Interface changes in a nanobody designed against CdiI

The target was CdiI from Pseudomonas, with this sequence: MMAAFSLSWVFGVGAQAKGGRNRFPSWDDVLSCLELIREGKGSVTLELASKTAVGPQSLQVQSEGGKYVVSLGEDDGVDYIVRSYRNLKLQGIPFEVLGDVWDGVLICDDFSILKNIFEEFFLTGDVSKELLN

The starting nanobody, numbered sequentially along its chain, was: QVQLQESGGGLVQPGGSLRLSCAASGRTPSNYDMSWFRQAPGKEREFVATAYRKLGSSFYADSVQGRFTVSRDNAKNTVYLQMNSLKPEDTAVYYCAITPVGMLSGSGAYWGQGTQVTVSS

Predicted starting complex, target first:
Amino acid sequence: MMAAFSLSWVFGVGAQAKGGRNRFPSWDDVLSCLELIREGKGSVTLELASKTAVGPQSLQVQSEGGKYVVSLGEDDGVDYIVRSYRNLKLQGIPFEVLGDVWDGVLICDDFSILKNIFEEFFLTGDVSKELLN
Amino acid sequence: QVQLQESGGGLVQPGGSLRLSCAASGRTPSNYDMSWFRQAPGKEREFVATAYRKLGSSFYADSVQGRFTVSRDNAKNTVYLQMNSLKPEDTAVYYCAITPVGMLSGSGAYWGQGTQVTVSS
């Protein structure tokens, strides 16, 4: 059973920012948004169109300069939790992404990994816990 | 709702030490870090240190590295900041915060009321 999603995006910051939504996107639609933020500032969100009581609900990336903060929001039956990418090689190095400062342990710096995470979520409705935990 | 109460501030001479405590009570997020920030008169609030819950380590601002130690007592829902070799530049109101995992800025934080630390001869 293929999950149905809503795609939303914001490219740039401040007065120059442009955003939009696309209900029931194709994978090519999602990939196009990811490519537009690959090196720049922006965010891309893929959200289940029909909410479920339990399970992953929303996948978001915040991007600046080839650095990505990737978050999966999930209802685990008790609480709403956030699973995140871990990058131990960058631990202890601060990075600014879209006006917030993060420990590098939360930073994905590999666009191929980012694409794989979004594609897995798009195709299956979840992401492996080895990638987001 | 979560509530944070700082304690342990005061007046100390340069080179002295203080230990701050912050107890969290009420409902906390299921995964979070506990952090210390400070705000000197006329300046922006700035990050000091984080005691990571999930990541198993701590992170310090460059200005306090080697002088301050953050620690956590999970049984008491309490975070501590041991401040050694204090300098006049450390004078500030120190705030305890519950922060999003890995966040070193204050977006989305729950804040305590603050405790004054004054380093003066």

All structures and outcomes described here reflect a computed picture of the interface, and none was measured in a laboratory.

Round 1 applied L55V+S105M to the starting design. Binder Leu55, in CDR2, lay against target Arg86, while Ser105, in CDR3, hydrogen-bonded to target Asp100 and the backbone of target Val101. The variant ranked far worse and was discarded. It could not be placed reliably on the target. Loss of the serine hydroxyl and shortening of the leucine were both plausible causes.

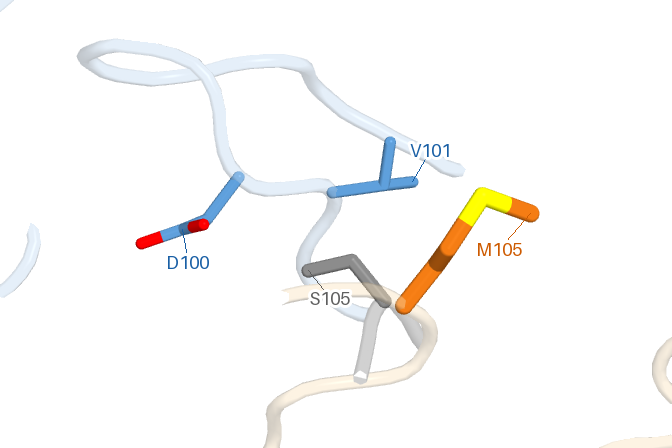
Binder change S105M is shown beside target Asp100 and Val101, with the old side chain gray, the new one orange and target residues blue. Each close-up shows one of several predicted models, with close polar atoms joined by dashes; the description keeps to bonds found in a majority of the models.

Round 2 tested R27H+L55Q+S57Q. Binder Arg27 grazed target Asp79, Leu55 rested on target Arg86, and Ser57 hydrogen-bonded to target Gln91. The combination was predicted to diminish binding, so the starting design stayed. No dependable arrangement of the complex emerged, leaving the cause unresolved.

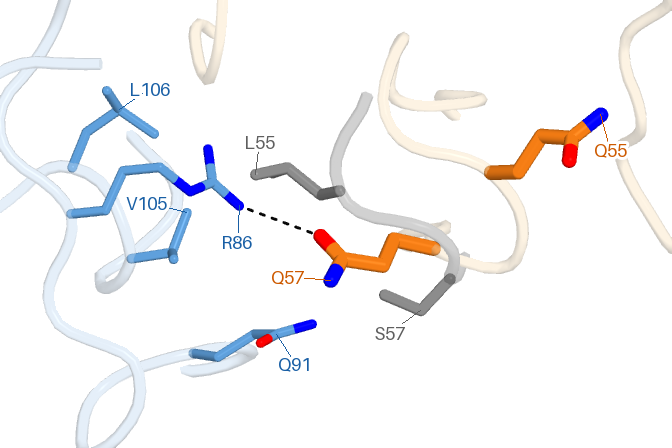
Binder changes S57Q+L55Q are shown with target Arg86, Gln91, Val105 and Leu106.

Round 3 introduced S58T at a CDR2 position with no persistent target contact. This variant scored far above the start and became the best design so far. Thr58 also stayed off the target, but contacts shifted elsewhere. Binder Ser30 settled against target Ile81 and took over from binder Asn31 in hydrogen-bonding to the backbone of target Val82, against which Asn31 now packed. Binder Ser105 lost its backbone-to-backbone bond with target Val101. The β-branched threonine may have steadied its strand, although the contacts did not show how that would reach CDR1.

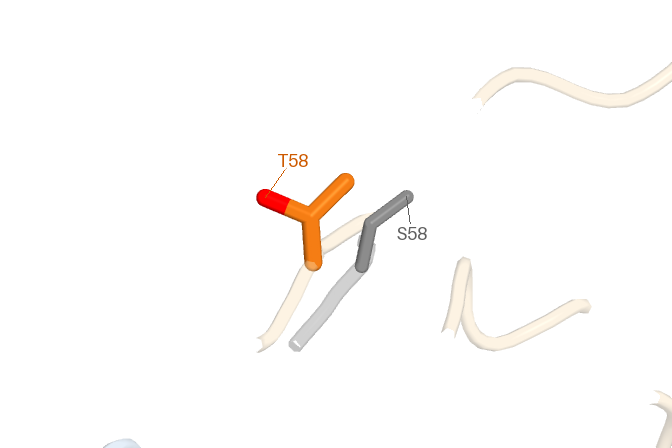
Binder change S58T is shown, with no target residue near enough to draw.

Round 4 paired T28I+M103K. Binder Thr28 had no lasting contact, and Met103 lay against target Asp100 and Trp102. The pair was predicted to boost binding and was carried forward. Ile28 remained uninvolved, whereas Lys103 kept both contacts and added a salt bridge to target Asp100; binder Ser30 lost its bond to target Val82. Lysine plausibly suited the site by offering a hydrocarbon stem to the tryptophan and a positive tip to the aspartate, though this round did not separate the changes.

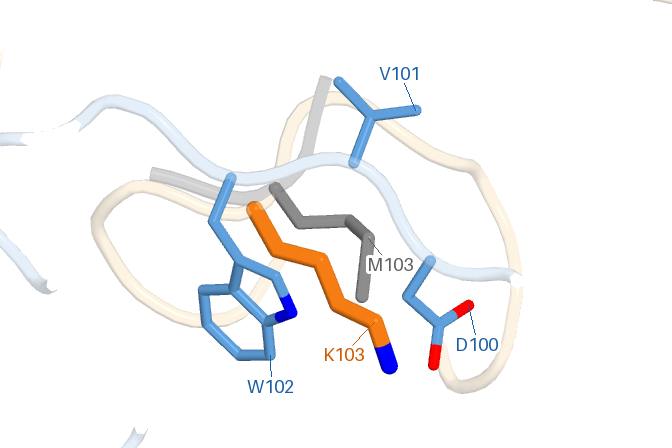
Binder change M103K is shown with target Asp100, Val101 and Trp102.

Round 5 made the change K54R, where binder Lys54 sat near the similarly positive target Arg86. The ranking was essentially unchanged, and lysine was retained. Arg54 left the same two charges side by side, which probably explained the lack of effect.

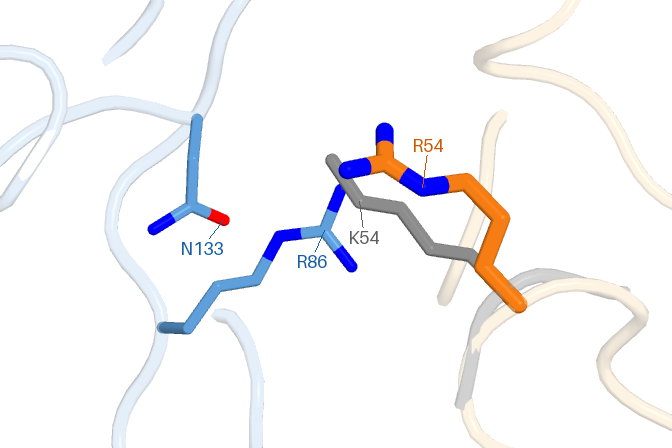
Binder change K54R is shown near target Arg86 and Asn133.

Round 6 combined S30R+Y52K. Binder Ser30 lightly brushed target Ile81, and Tyr52 both leaned on and hydrogen-bonded to target Asp103. Predicted to bind far worse, the variant was dropped, and its position on the target was uncertain. Lysine may have been a poor substitute for the tyrosine ring and hydroxyl despite the nearby negative charge, or arginine may have fitted badly at position 30.

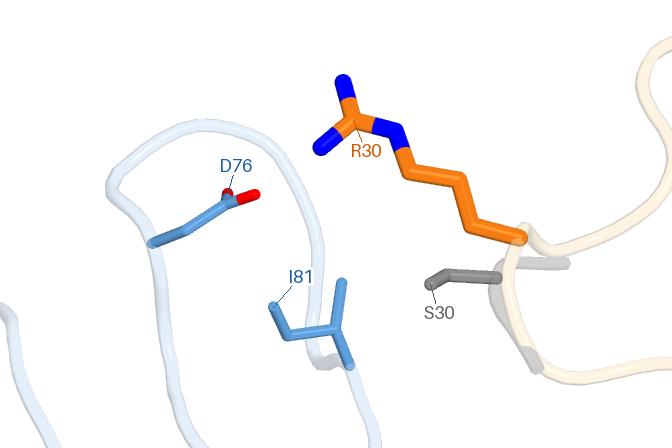
Binder change S30R, overlaid on the earlier design's pose, is shown with target Asp76 and Ile81.

Round 7 examined L55G. In the best design so far, binder Leu55 rested against target Val105. The glycine variant ranked worse and was not kept. Position 55 no longer held any steady contact, suggesting that the leucine had supplied useful hydrophobic packing.

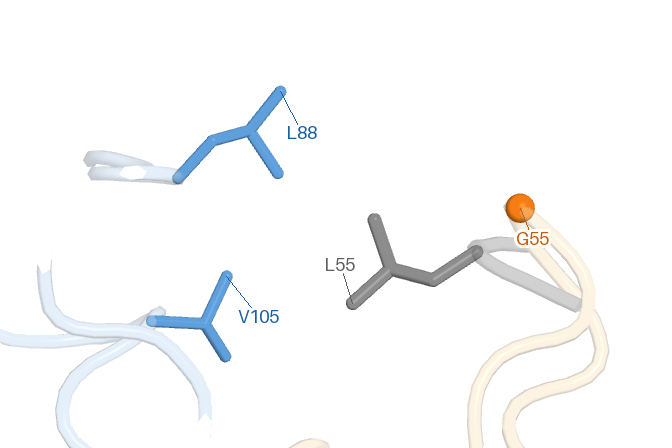
Binder change L55G is shown with target Leu88 and Val105.

Round 8 tested K103M, returning to methionine where binder Lys103 touched target Trp102 and formed a salt bridge with target Asp100. The variant scored far below the best design so far, and lysine stayed. Met103 still contacted both residues but could not pair with the charge. Binder Phe59 also lost contact with target Pro94 and Asp103, and new packing by binder Arg27, Val101 and Ser105 did not compensate. This single change isolated the value of Lys103, most likely arising from its salt bridge.

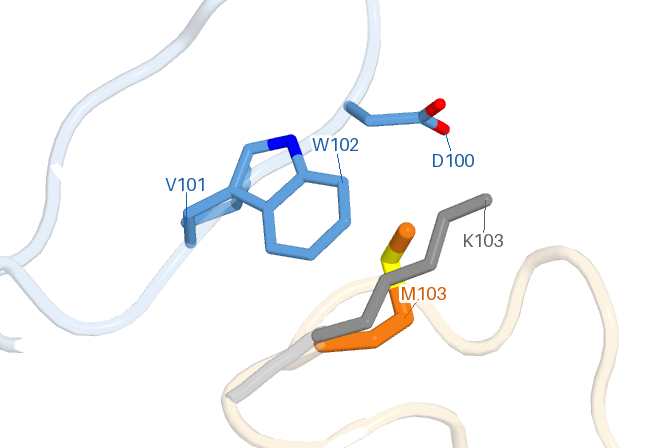
Binder change K103M is shown beside target Asp100, Val101 and Trp102.

Round 9 brought together K54F+V101F+S105T. Binder Lys54 lay near target Arg86, and binder Val101 skimmed target Arg86, Trp102 and Leu106. Binder Ser105 hydrogen-bonded to target Asp100 and Val101. The set was predicted to diminish binding greatly and was rejected. Both phenylalanines reached target Arg86, Phe101 also met target Val105 and Leu106, and Thr105 preserved the hydrogen bonds. However, binder Leu55 shifted from target Val105 to Leu88, and binder Leu104 lost target Asp103, so the added bulk may have displaced more useful contacts.

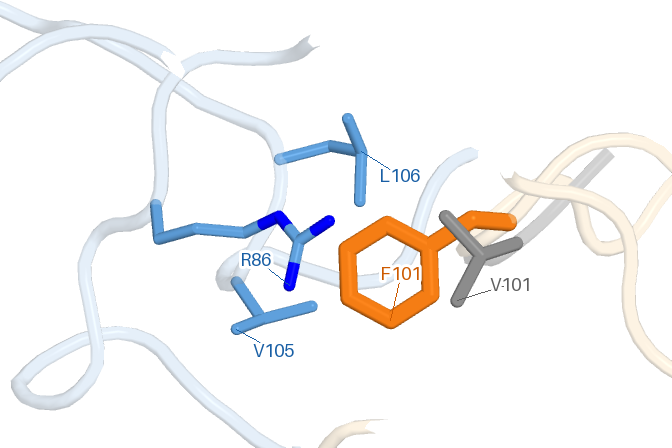
Binder change V101F is shown with target Arg86, Val105 and Leu106.

Round 10 altered CDR3 with V101P+L104S+S105V. Binder Val101 made only glancing contacts, while Leu104 lay along target Val101, Trp102 and Asp103 and paired its backbone with the first of these. Binder Ser105 bonded to target Asp100 and Val101. The variant ranked far worse and was set aside, with no trustworthy model of the complex. Proline could have distorted the loop, while the other changes removed a hydrophobic side chain and a hydrogen-bonding hydroxyl.

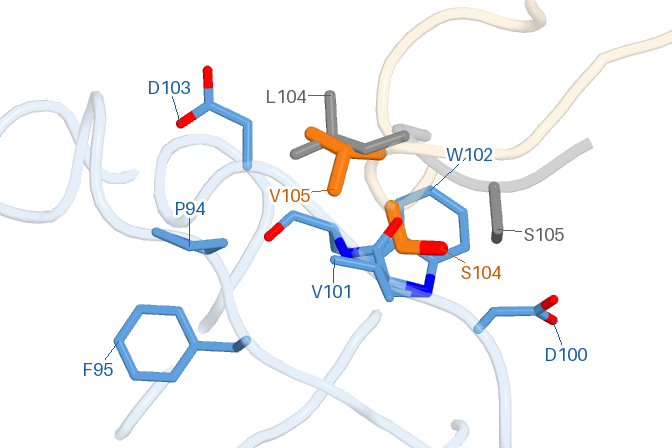
Binder changes L104S+S105V, overlaid on the earlier design's pose, are shown with target Pro94, Phe95 and Asp100 through Asp103.

Round 11 tried F59T+K103H+L104Y. Binder Phe59 covered target Gly92, Pro94 and Asp103, Lys103 engaged target Asp100 and Trp102, and Leu104 lay along target Val101 through Asp103. This design was predicted to bind far worse and was not adopted. Thr59 hydrogen-bonded to target Gln91 and Asp103, and Tyr104 also bonded to that aspartate, but His103 made no salt bridge. The new polar contacts apparently could not replace the charge pair and the phenylalanine ring, though the individual costs were unknown.

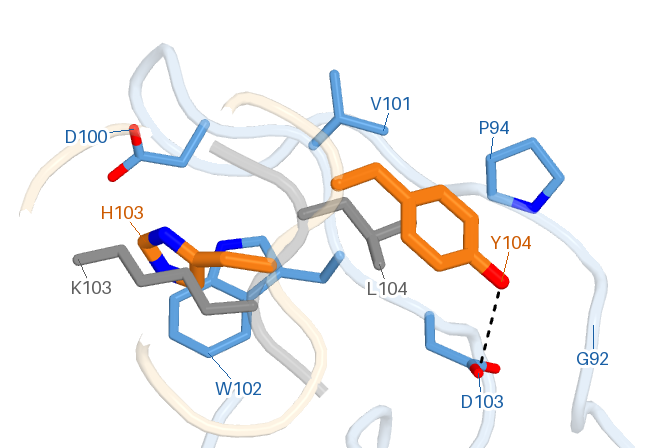
Binder changes L104Y+K103H are shown with target Gly92, Pro94 and Asp100 through Asp103.

Round 12 introduced S57N+K103N, where binder Ser57 hydrogen-bonded to target Gln91 and Lys103 paired with target Asp100 beside Trp102. It scored below the best design so far and was abandoned. Asn57 kept the bond to target Gln91. Asn103 still touched target Trp102 and now hydrogen-bonded to Asp100, while binder Ser105 lost its bond to that aspartate. A neutral hydrogen bond was probably only a partial substitute for the salt bridge.

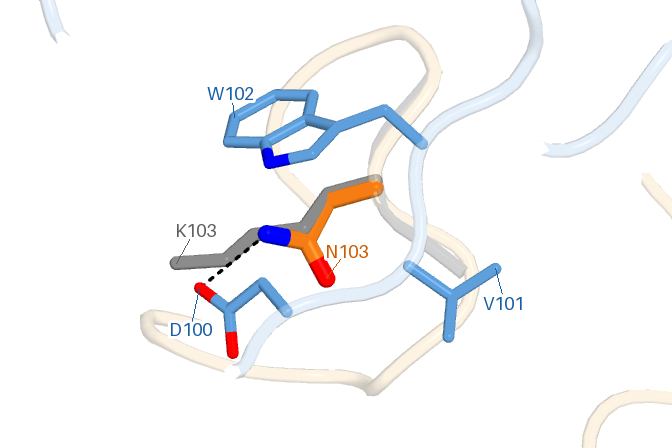
Binder change K103N is shown with target Asp100, Val101 and Trp102.

Round 13 tested S107L at another binder serine that hydrogen-bonded to target Asp100. The change was predicted to diminish binding sharply, so serine remained. Leu107 only grazed the aspartate, and binder Ser105 lost its bond to the backbone of target Val101. Replacing a small hydrogen-bond donor with a larger nonpolar group likely deprived the carboxylate of a partner and unsettled the loop.

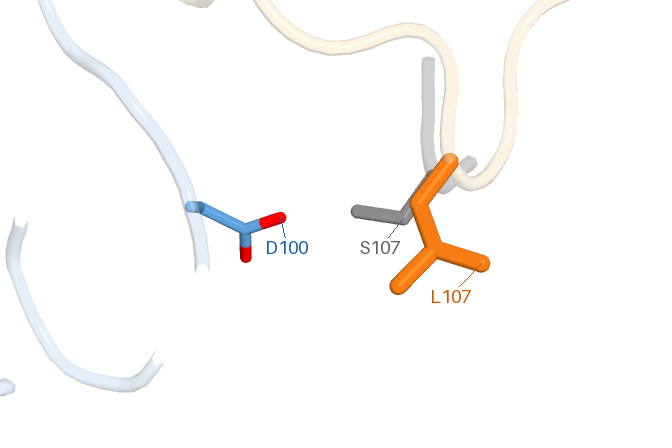
Binder change S107L is shown next to target Asp100.

Round 14 applied L55V alone, replacing the binder leucine that rested on target Val105. The variant ranked far worse and was discarded. Val55 made only faint contact with target Arg86, Leu88 and Gln91, although binder Lys54 gained a bond to the backbone of target Asn133 and binder Val101 met target Leu106. Like glycine, valine seemed to lack the reach of leucine. The contacts did not explain why it cost more than glycine.

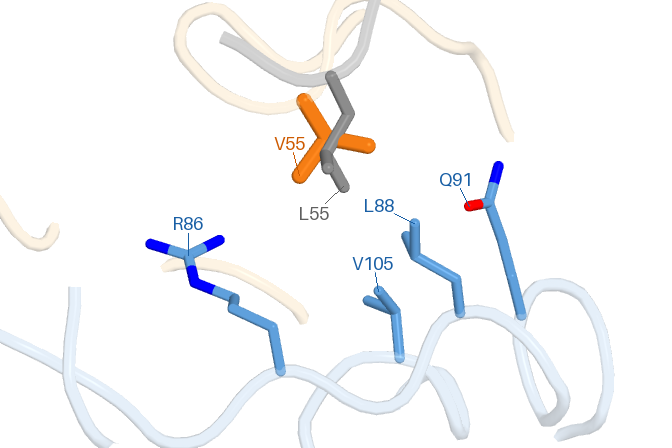
Binder change L55V is shown with target Arg86, Leu88, Gln91 and Val105.

Round 15 combined N31G+K54R+V101T. Binder Asn31 lay against target Val82, Lys54 was near target Arg86, and binder Val101 brushed target Arg86, Trp102 and Leu106. The variant was predicted to bind far better, and all three changes were carried forward. Gly31 and Thr101 made only light contacts, while Arg54, still near target Arg86, hydrogen-bonded to the backbone of target Asn133. In CDR1, Arg27 and Pro29 settled onto target Asp79, and Ser30 formed a backbone-to-backbone bond with target Val82. Glycine may have let this loop approach more closely, but no single change could be credited; K54R alone had been neutral.

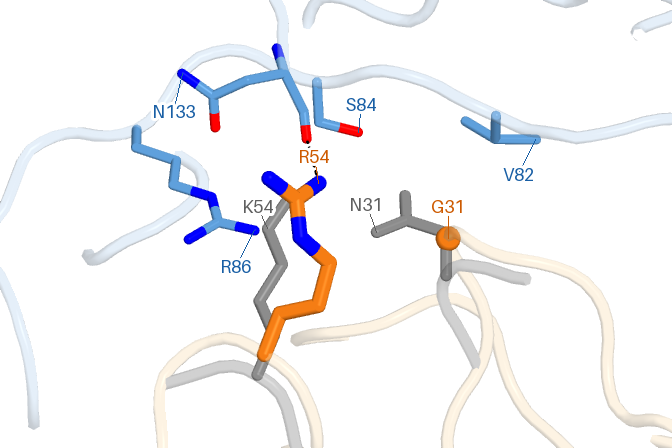
Binder changes K54R+N31G are shown with target Val82, Ser84, Arg86 and Asn133.

Round 16 examined S30M. Binder Ser30 touched target Ile81 and paired its backbone with target Val82. The variant scored about level with the best design so far, which was retained. Met30 preserved both interactions, consistent with a position that acted mainly through its backbone.

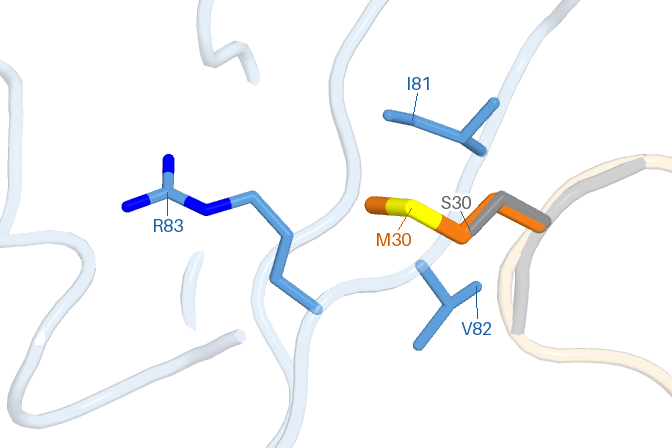
Binder change S30M is shown with target Ile81, Val82 and Arg83.

Round 17 tested Y32N+Y52F+S107E. Binder Tyr32 rested on target Val82, Tyr52 lay against and hydrogen-bonded to target Asp103, and Ser107 bonded to target Asp100. The combination ranked far worse and was rejected. It had no reliable placement on the target. Possible causes included the loss of the ring at position 32, the loss of the hydroxyl at position 52, and repulsion between Glu107 and target Asp100.

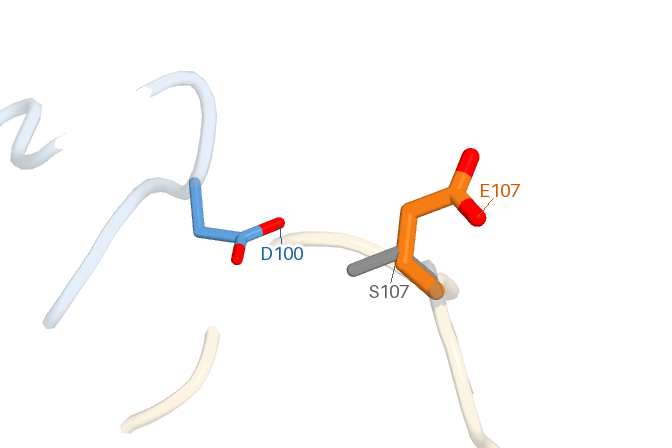
Binder change S107E, overlaid on the earlier design's pose, is shown with target Asp100.

The best design overall came from round 15 and carried T28I+N31G+K54R+S58T+V101T+M103K. It ranked far better than the start, and its interface was predicted with confidence. Its sequence was: QVQLQESGGGLVQPGGSLRLSCAASGRIPSGYDMSWFRQAPGKEREFVATAYRRLGSTFYADSVQGRFTVSRDNAKNTVYLQMNSLKPEDTAVYYCAITPTGKLSGSGAYWGQGTQVTVSS

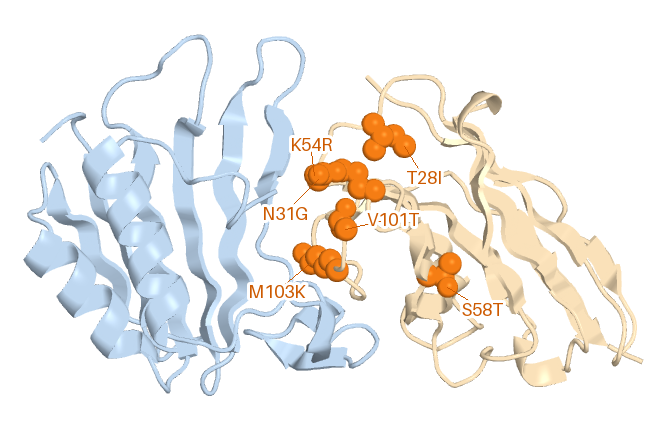
The whole final complex is shown with the target pale blue, the binder pale orange and side chains that differ from the start as orange spheres.

Taken together, the predictions favored a CDR3 running along the target strand from Asp100 to Asp103, held by backbone bonds from binder Gly102 and Leu104, with the leucine side chain covering the strand. Target Asp100 was best served by lysine at binder position 103 and small hydroxyl-bearing residues at 105 and 107; single changes supported Lys103 and Ser107 most directly. In CDR2, the predictions favored leucine at 55, long enough to reach target Val105, and threonine at 58, which apparently acted indirectly. Aromatic Tyr52 and Phe59 against target Asp103, and Ser57 bonded to target Gln91, were also retained, although they were varied only alongside other changes. The preferred CDR1 contained Gly31 and lay close to target Asp79 through Val82, with a salt bridge from Arg27, packing from Pro29 and Tyr32, and a backbone bond from position 30, which accepted serine or methionine.

The predictions disfavored removing the positive charge at binder position 103, shortening Leu55, and placing a bulky nonpolar group, or probably an acidic one, at 107. Variants that gained aromatic packing or hydrogen bonds while giving up established contacts also ranked far worse.